The target was the chaperone NapD from Hyphomicrobiales, and the binder was a 123-residue nanobody. The site was a largely hydrophobic patch of β-strands, bordered by loops and part of a helix. All structures were computed, and every binding outcome was a prediction from those modelled complexes rather than a measurement.

Target sequence: MDDVRHISSAVVIAFPHRCAEVAARLEALPDTEVHYVQDGKIVIVLEGASTGEVGSRLAAIGLMDGVLAANLVFEQIDIQDDPGAVP

Starting nanobody, numbered sequentially rather than by an antibody scheme: EVQLVESGGGLVQAGGSLRLSCAASGFTFSNYLMGWYRQAPGKQRVVVASILNLKDMYYSNSVKGRFTISRDNAKNTVYLQMNSLKPEDTAVYYCAKEPPNIANFEWEDEGYWGQGTQVTVSS

Predicted structure:
Amino acid sequence: MDDVRHISSAVVIAFPHRCAEVAARLEALPDTEVHYVQDGKIVIVLEGASTGEVGSRLAAIGLMDGVLAANLVFEQIDIQDDPGAVP
Amino acid sequence: EVQLVESGGGLVQAGGSLRLSCAASGFTFSNYLMGWYRQAPGKQRVVVASILNLKDMYYSNSVKGRFTISRDNAKNTVYLQMNSLKPEDTAVYYCAKEPPNIANFEWEDEGYWGQGTQVTVSS
Repeated sequence: MDDVRHISSAVVIAFPHRCAEVAARLEALPDTEVHYVQDGKIVIVLEGASTGEVGSRLAAIGLMDGVLAANLVFEQIDIQDDPGAVP
Repeated sequence: EVQLVESGGGLVQAGGSLRLSCAASGFTFSNYLMGWYRQAPGKQRVVVASILNLKDMYYSNSVKGRFTISRDNAKNTVYLQMNSLKPEDTAVYYCAKEPPNIANFEWEDEGYWGQGTQVTVSS
């Protein structure tokens, strides 16, 4: 049975002068990739086993010190059925 | 069409108080981080305080404990209560709309500044 991967892009909005420190903390989170950082705007990609898991992690990100909002931009459900793929 | 109009500046003796107001229009006020910045003669404009809501406020170290930022979303107004004023607080104070819209993100969202209000603190 192939794993189901939920992939979401989100924009994390932080105080402009704390953006770099917030980005560093986001980079340290599991299954979280930072793709863009500028002027209080941080684009991240979240991966998880369910929409609920990804949603819970995004909500937790919204509560981080220095974070003003964490908004879902895009969600994709990816079903990996290639036997050679390693997660 | 974005307008930010500061008021409440003036001349005050050291130790005194002033309250600045910034009336905002032309955007969905409640969705934006609002800030106060100041620029002393010959210096760069620097952040003083910013507010999104009661849980999300920032104060620079130089004003923490003396200044209080607040906002009234029903009146589209942000305030800066300045207590225990020092001559070092002398500057033009600017209200700012800080992009982006936190509820409806657009990458090209622009910040705006008011015209400023002069605060002069005498010894």

Initially, binder L33 in CDR1 and L52, D56 and Y58 in CDR2 together covered target F15, P16, H17 and L68. From CDR3, P100, I102, F105 and W107 lay over the strands around target V11, I13 and K41. Each variant was made from the incumbent, the best design up to that point.

Variant 1 carried M57N and Y58D in CDR2, and the predicted verdict was a large gain. Y58 had rested against target F15 and H17. The aspartate kept the F15 contact, hydrogen-bonded to H17 and formed a salt bridge with target R18, while position 57 only grazed F15 with either residue. CDR3 also shifted: F105 gained target A69 and A70, P100 lost K41, and W107 gained V11 while losing Y36 and a backbone hydrogen bond to K41. Charge pairing plausibly helped, although neither mutation was isolated. Both were carried forward.

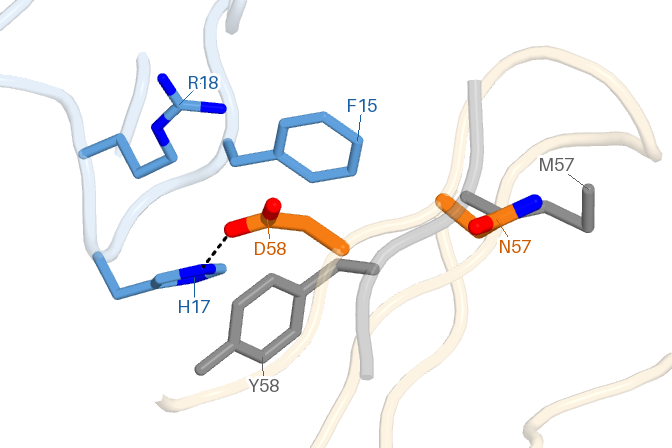
Y58D and M57N are shown with old side chains in gray, new ones in orange, and target F15, H17 and R18 in blue. Throughout, dashed lines are the polar contacts of just the one model drawn; only those that persist from model to model count as bonds in the text.

For variant 2, D56N in CDR2 with F105G in CDR3, the prediction was a setback. Position 56 stayed against target L68. F105 had spanned target V11, I13, A69, A70 and N71, whereas glycine only skimmed I13 and N71. Uncovering this mostly nonpolar surface was the likelier cost.

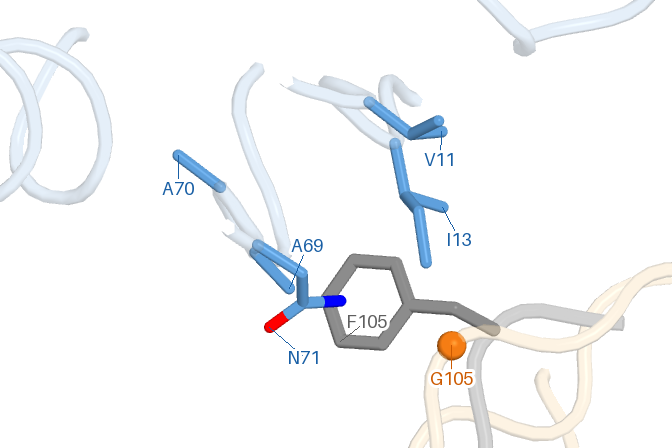
F105G is shown with target V11, I13, A69, A70 and N71.

Applied to the incumbent, N57W (variant 3) was predicted to disfavor binding strongly. N57 had made only marginal contact with target F15, and the mutant could not be placed reliably on the target. The indole may have been hard to accommodate, but the contacts did not establish a cause.

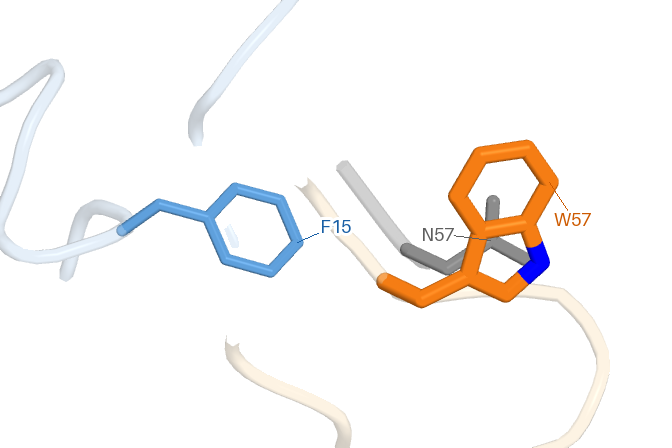
N57W is shown beside target F15.

Variant 4 combined L33Y, N57I and F105V, one in each CDR, and was predicted to be highly detrimental to binding. No dependable binding geometry emerged. L33 had lain against target F15, P16 and L68, where tyrosine might have been crowded, and valine offered less surface than F105 for covering the strands. The three effects could not be separated.

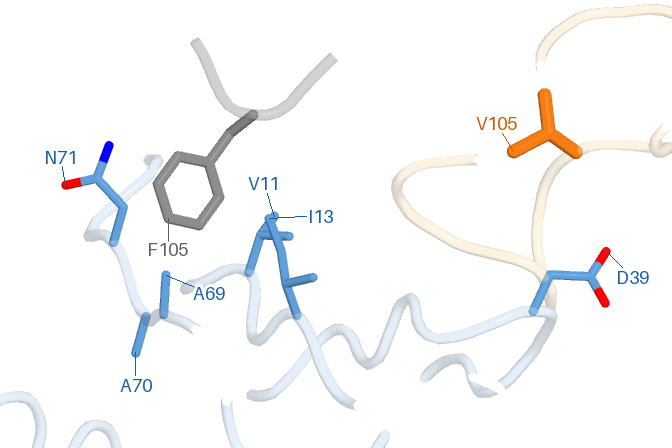
F105V is shown on the earlier design's pose, with target V11, I13, D39 and A69 to N71.

Once N57T and W107F were made (variant 5), the binder was expected to grip the target more loosely than the incumbent did. Position 57 remained at the fringe of target F15. In CDR3, F107 retained target V11, I13 and K41 but lost G40, suggesting that the smaller ring covered the site less fully.

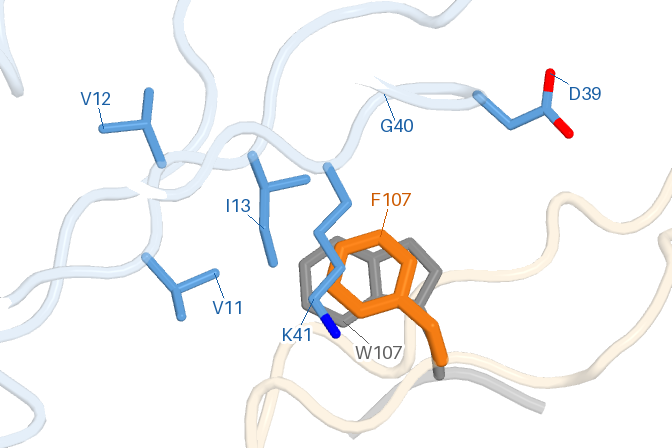
W107F is shown with target V11 to I13 and D39 to K41.

Modelling indicated that D56K (variant 6) strengthened the interface. The CDR2 aspartate had simply leaned on target L68. Lysine lay along both V67 and L68 and hydrogen-bonded to the target backbone at G62 and V67, while binder I102 also gained L68. Lysine probably suited this spot because its long aliphatic stem could cover nonpolar surface while delivering an amine to backbone carbonyls. This variant became the incumbent.

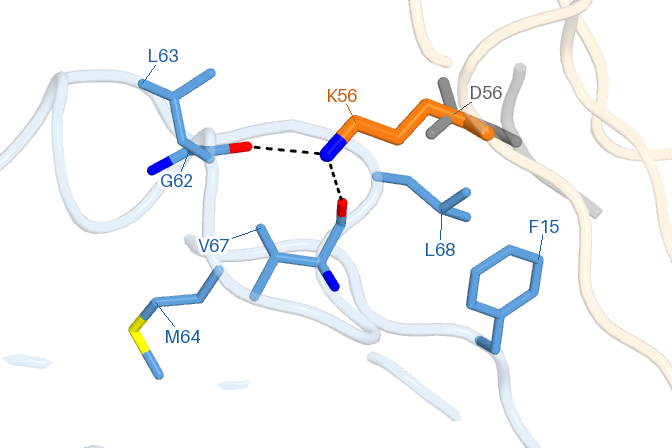
D56K is shown with target F15, G62 to M64, V67 and L68.

Variant 7 paired F105L with W107F, and the computed verdict was a large loss. L105 kept target V11 and N71 but gave up I13, A69 and A70. F107 lost target V11 and I13 and only brushed K41. New contacts, from binder P100 to target P16 and a backbone hydrogen bond from binder N104 to K41, apparently did not compensate for shrinking both side chains.

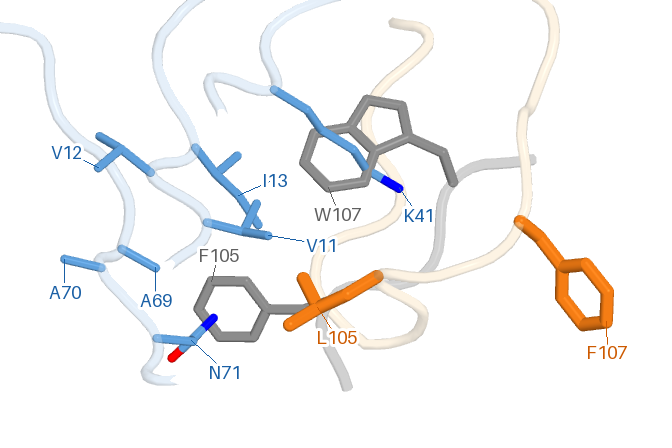
F105L and W107F are shown with target V11 to I13, K41 and A69 to N71.

For variant 8, L54P and N57F in CDR2 with G111T in CDR3, the prediction was an improvement. Positions 54 and 111 had no persistent target contact before or after, and F57 merely grazed target F15, as N57 had. The contacts did not explain the gain, although altered loop flexibility was one possibility. All three mutations were carried forward.

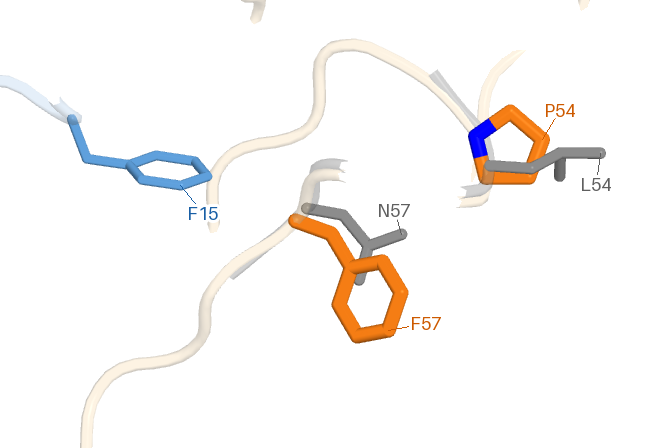
N57F and L54P are shown with target F15.

Applied to the incumbent, W107L (variant 9) strongly disfavored predicted binding. Leucine held target K41 but no longer reached V11 or I13, and binder F105 lost target A70. This single mutation suggested that the broad indole both covered the hydrophobic strand residues and helped seat F105.

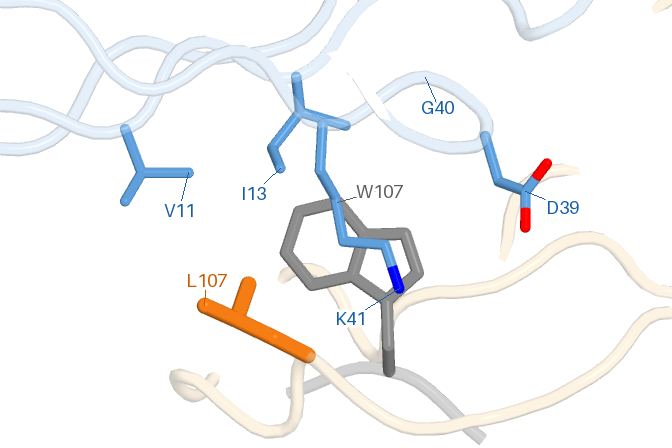
W107L is shown with target V11, I13 and D39 to K41.

In variant 10, K56W and F105Q were predicted to be very harmful to binding. The complex could not be modelled with confidence. Tryptophan removed the amine suited to the target backbone at G62 and V67, and glutamine put a polar amide where a ring had covered the strands. Either change could have contributed.

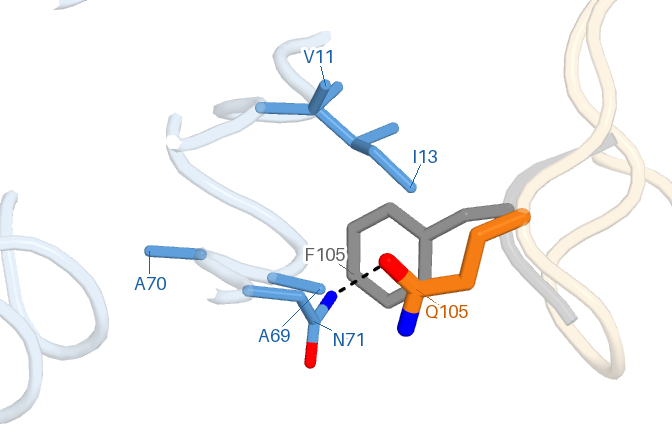
F105Q is shown with target V11, I13 and A69 to N71.

With F57T and F105E in place (variant 11), the binder was expected to hold the target far more loosely. Position 57 still skimmed target F15, but E105 made no lasting contact. Binder I102 also lost target L68, and W107 lost V11. The cost of burying a carboxylate on nonpolar surface offered a likely explanation.

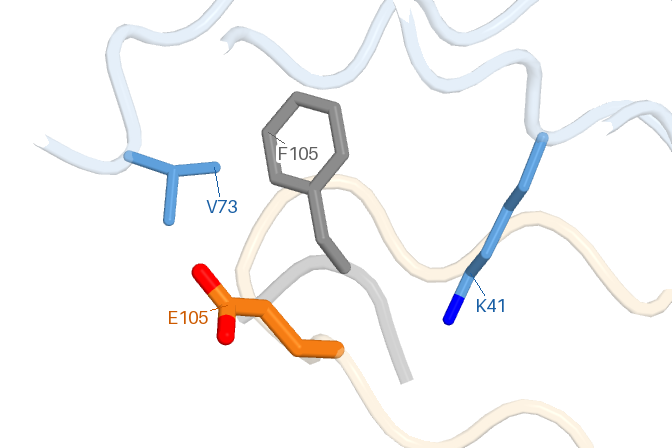
F105E is shown with target K41 and V73, the old binder superimposed on the new pose.

Modelling indicated that F105W with W107Y (variant 12) weakened the interface. W105 kept target V11 and N71 and added V73 and a backbone hydrogen bond to K41, but left I13, A69 and A70. Y107 retained only a glancing contact with K41. Binder P100 gained target K41, while I102 lost L68. Aromatic character alone thus seemed insufficient, with ring size and placement also mattering.

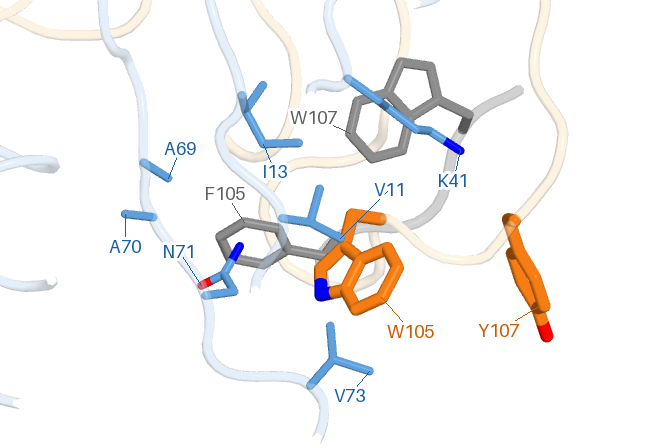
F105W and W107Y are shown with target V11, I13, K41, A69 to N71 and V73.

Variant 13 introduced W107D, and the predicted verdict was a large loss. Contacts with target V11, I13 and K41 disappeared, and binder I102 lost target L68. No salt bridge to K41 formed, suggesting that this position depended on nonpolar coverage more than on charge pairing.

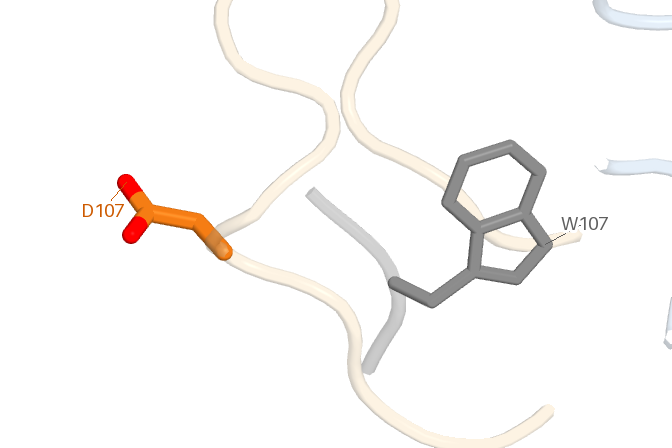
W107D is shown with the old binder superimposed on the new pose and no target residue near enough to draw.

For variant 14, K56V with F105L, the prediction was a major setback. Valine could not make lysine's hydrogen bonds and only brushed target F15 and L68, while L105 retained just target N71. Binder L52 and I102 both lost L68, consistent with loosening across CDR2 and CDR3.

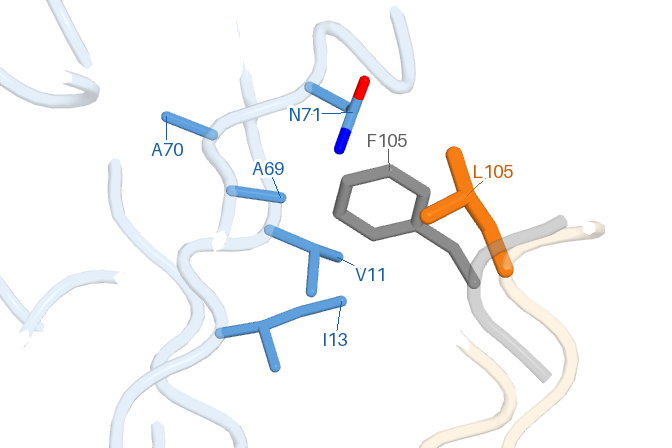
F105L is shown with target V11, I13 and A69 to N71.

Applied to the incumbent, L52Y in CDR2 (variant 15) was computed to be roughly binding-neutral. Both side chains rested on target L68, and the phenol found no additional partner. Leucine was retained.

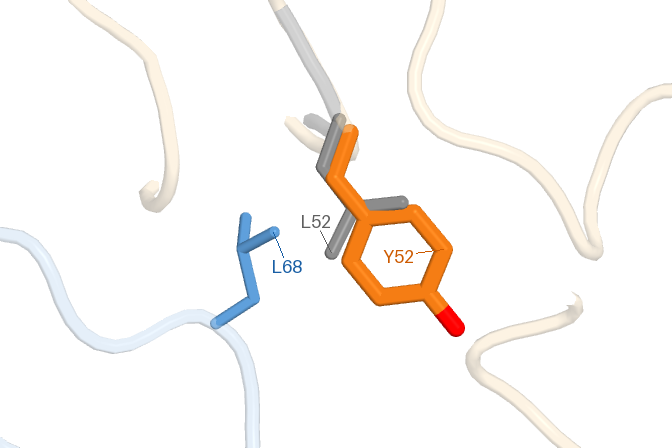
L52Y is shown beside target L68.

On its own, F105L (variant 16) was predicted to be detrimental to binding. Leucine reached target I13 and N71 but not V11, A69 or A70. Because the side chain remained hydrophobic, the loss pointed to the breadth and flat shape of the phenyl ring.

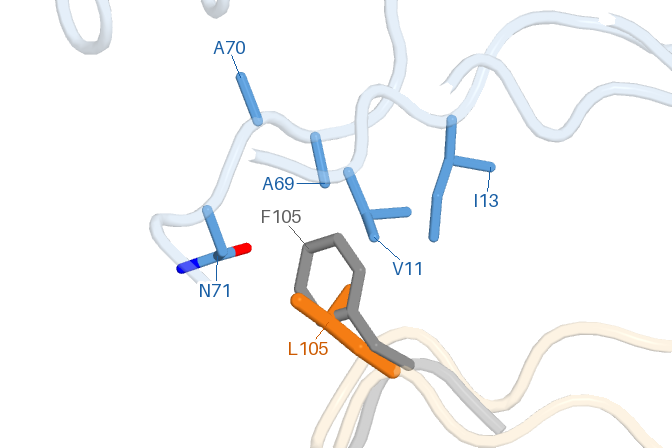
F105L is shown against target V11, I13, A69, A70 and N71.

Once F57Y was made (variant 17), the binder was expected to grip the target about as tightly as the incumbent did. Either ring only grazed target F15. Binder W107 gained a hydrogen bond to the backbone of target D39 without evident benefit, and F57 was retained.

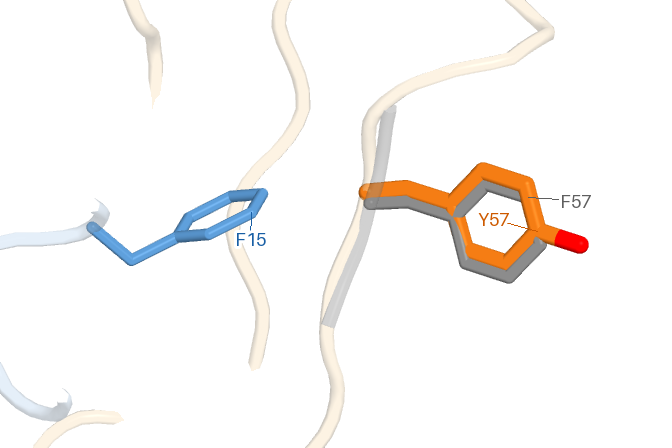
F57Y is shown beside target F15.

The best design overall was variant 8, which differed from the start by L54P, D56K, M57F, Y58D and G111T. Its predicted binding was far better than the starting design's, and its interface was modelled with confidence.

Final sequence: EVQLVESGGGLVQAGGSLRLSCAASGFTFSNYLMGWYRQAPGKQRVVVASILNPKKFDYSNSVKGRFTISRDNAKNTVYLQMNSLKPEDTAVYYCAKEPPNIANFEWEDETYWGQGTQVTVSS

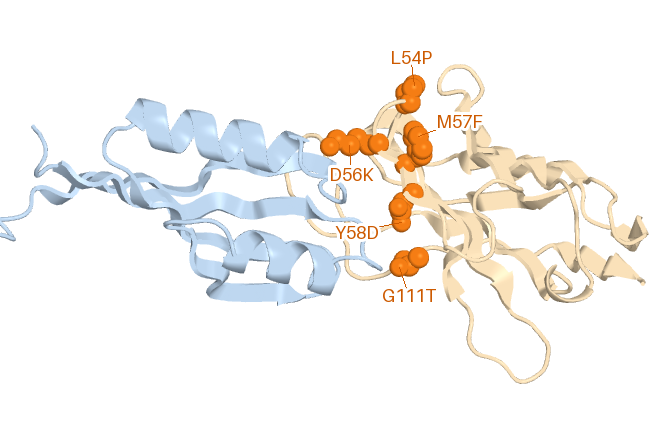
The final complex is shown with the target in pale blue, the binder in pale orange, and side chains that differ from the start as orange spheres.

Overall, the predictions favored aromatic coverage of the target's strands, flanked by polar anchors. In CDR3, they preferred phenylalanine at 105, across target V11, I13 and A69 to N71, and tryptophan at 107, across target V11, I13 and K41. In CDR2, they favored lysine at 56 for the target backbone at G62 and V67, and probably aspartate at 58 for target H17 and R18, although that mutation was never tested alone. Binder L33, P100 and I102 supplied surrounding nonpolar contacts. Position 52 accepted leucine or tyrosine, and position 57 phenylalanine or tyrosine. The predictions argued against tryptophan at 57, against combinations that removed K56, and most consistently against smaller, polar or acidic replacements at 105 and 107.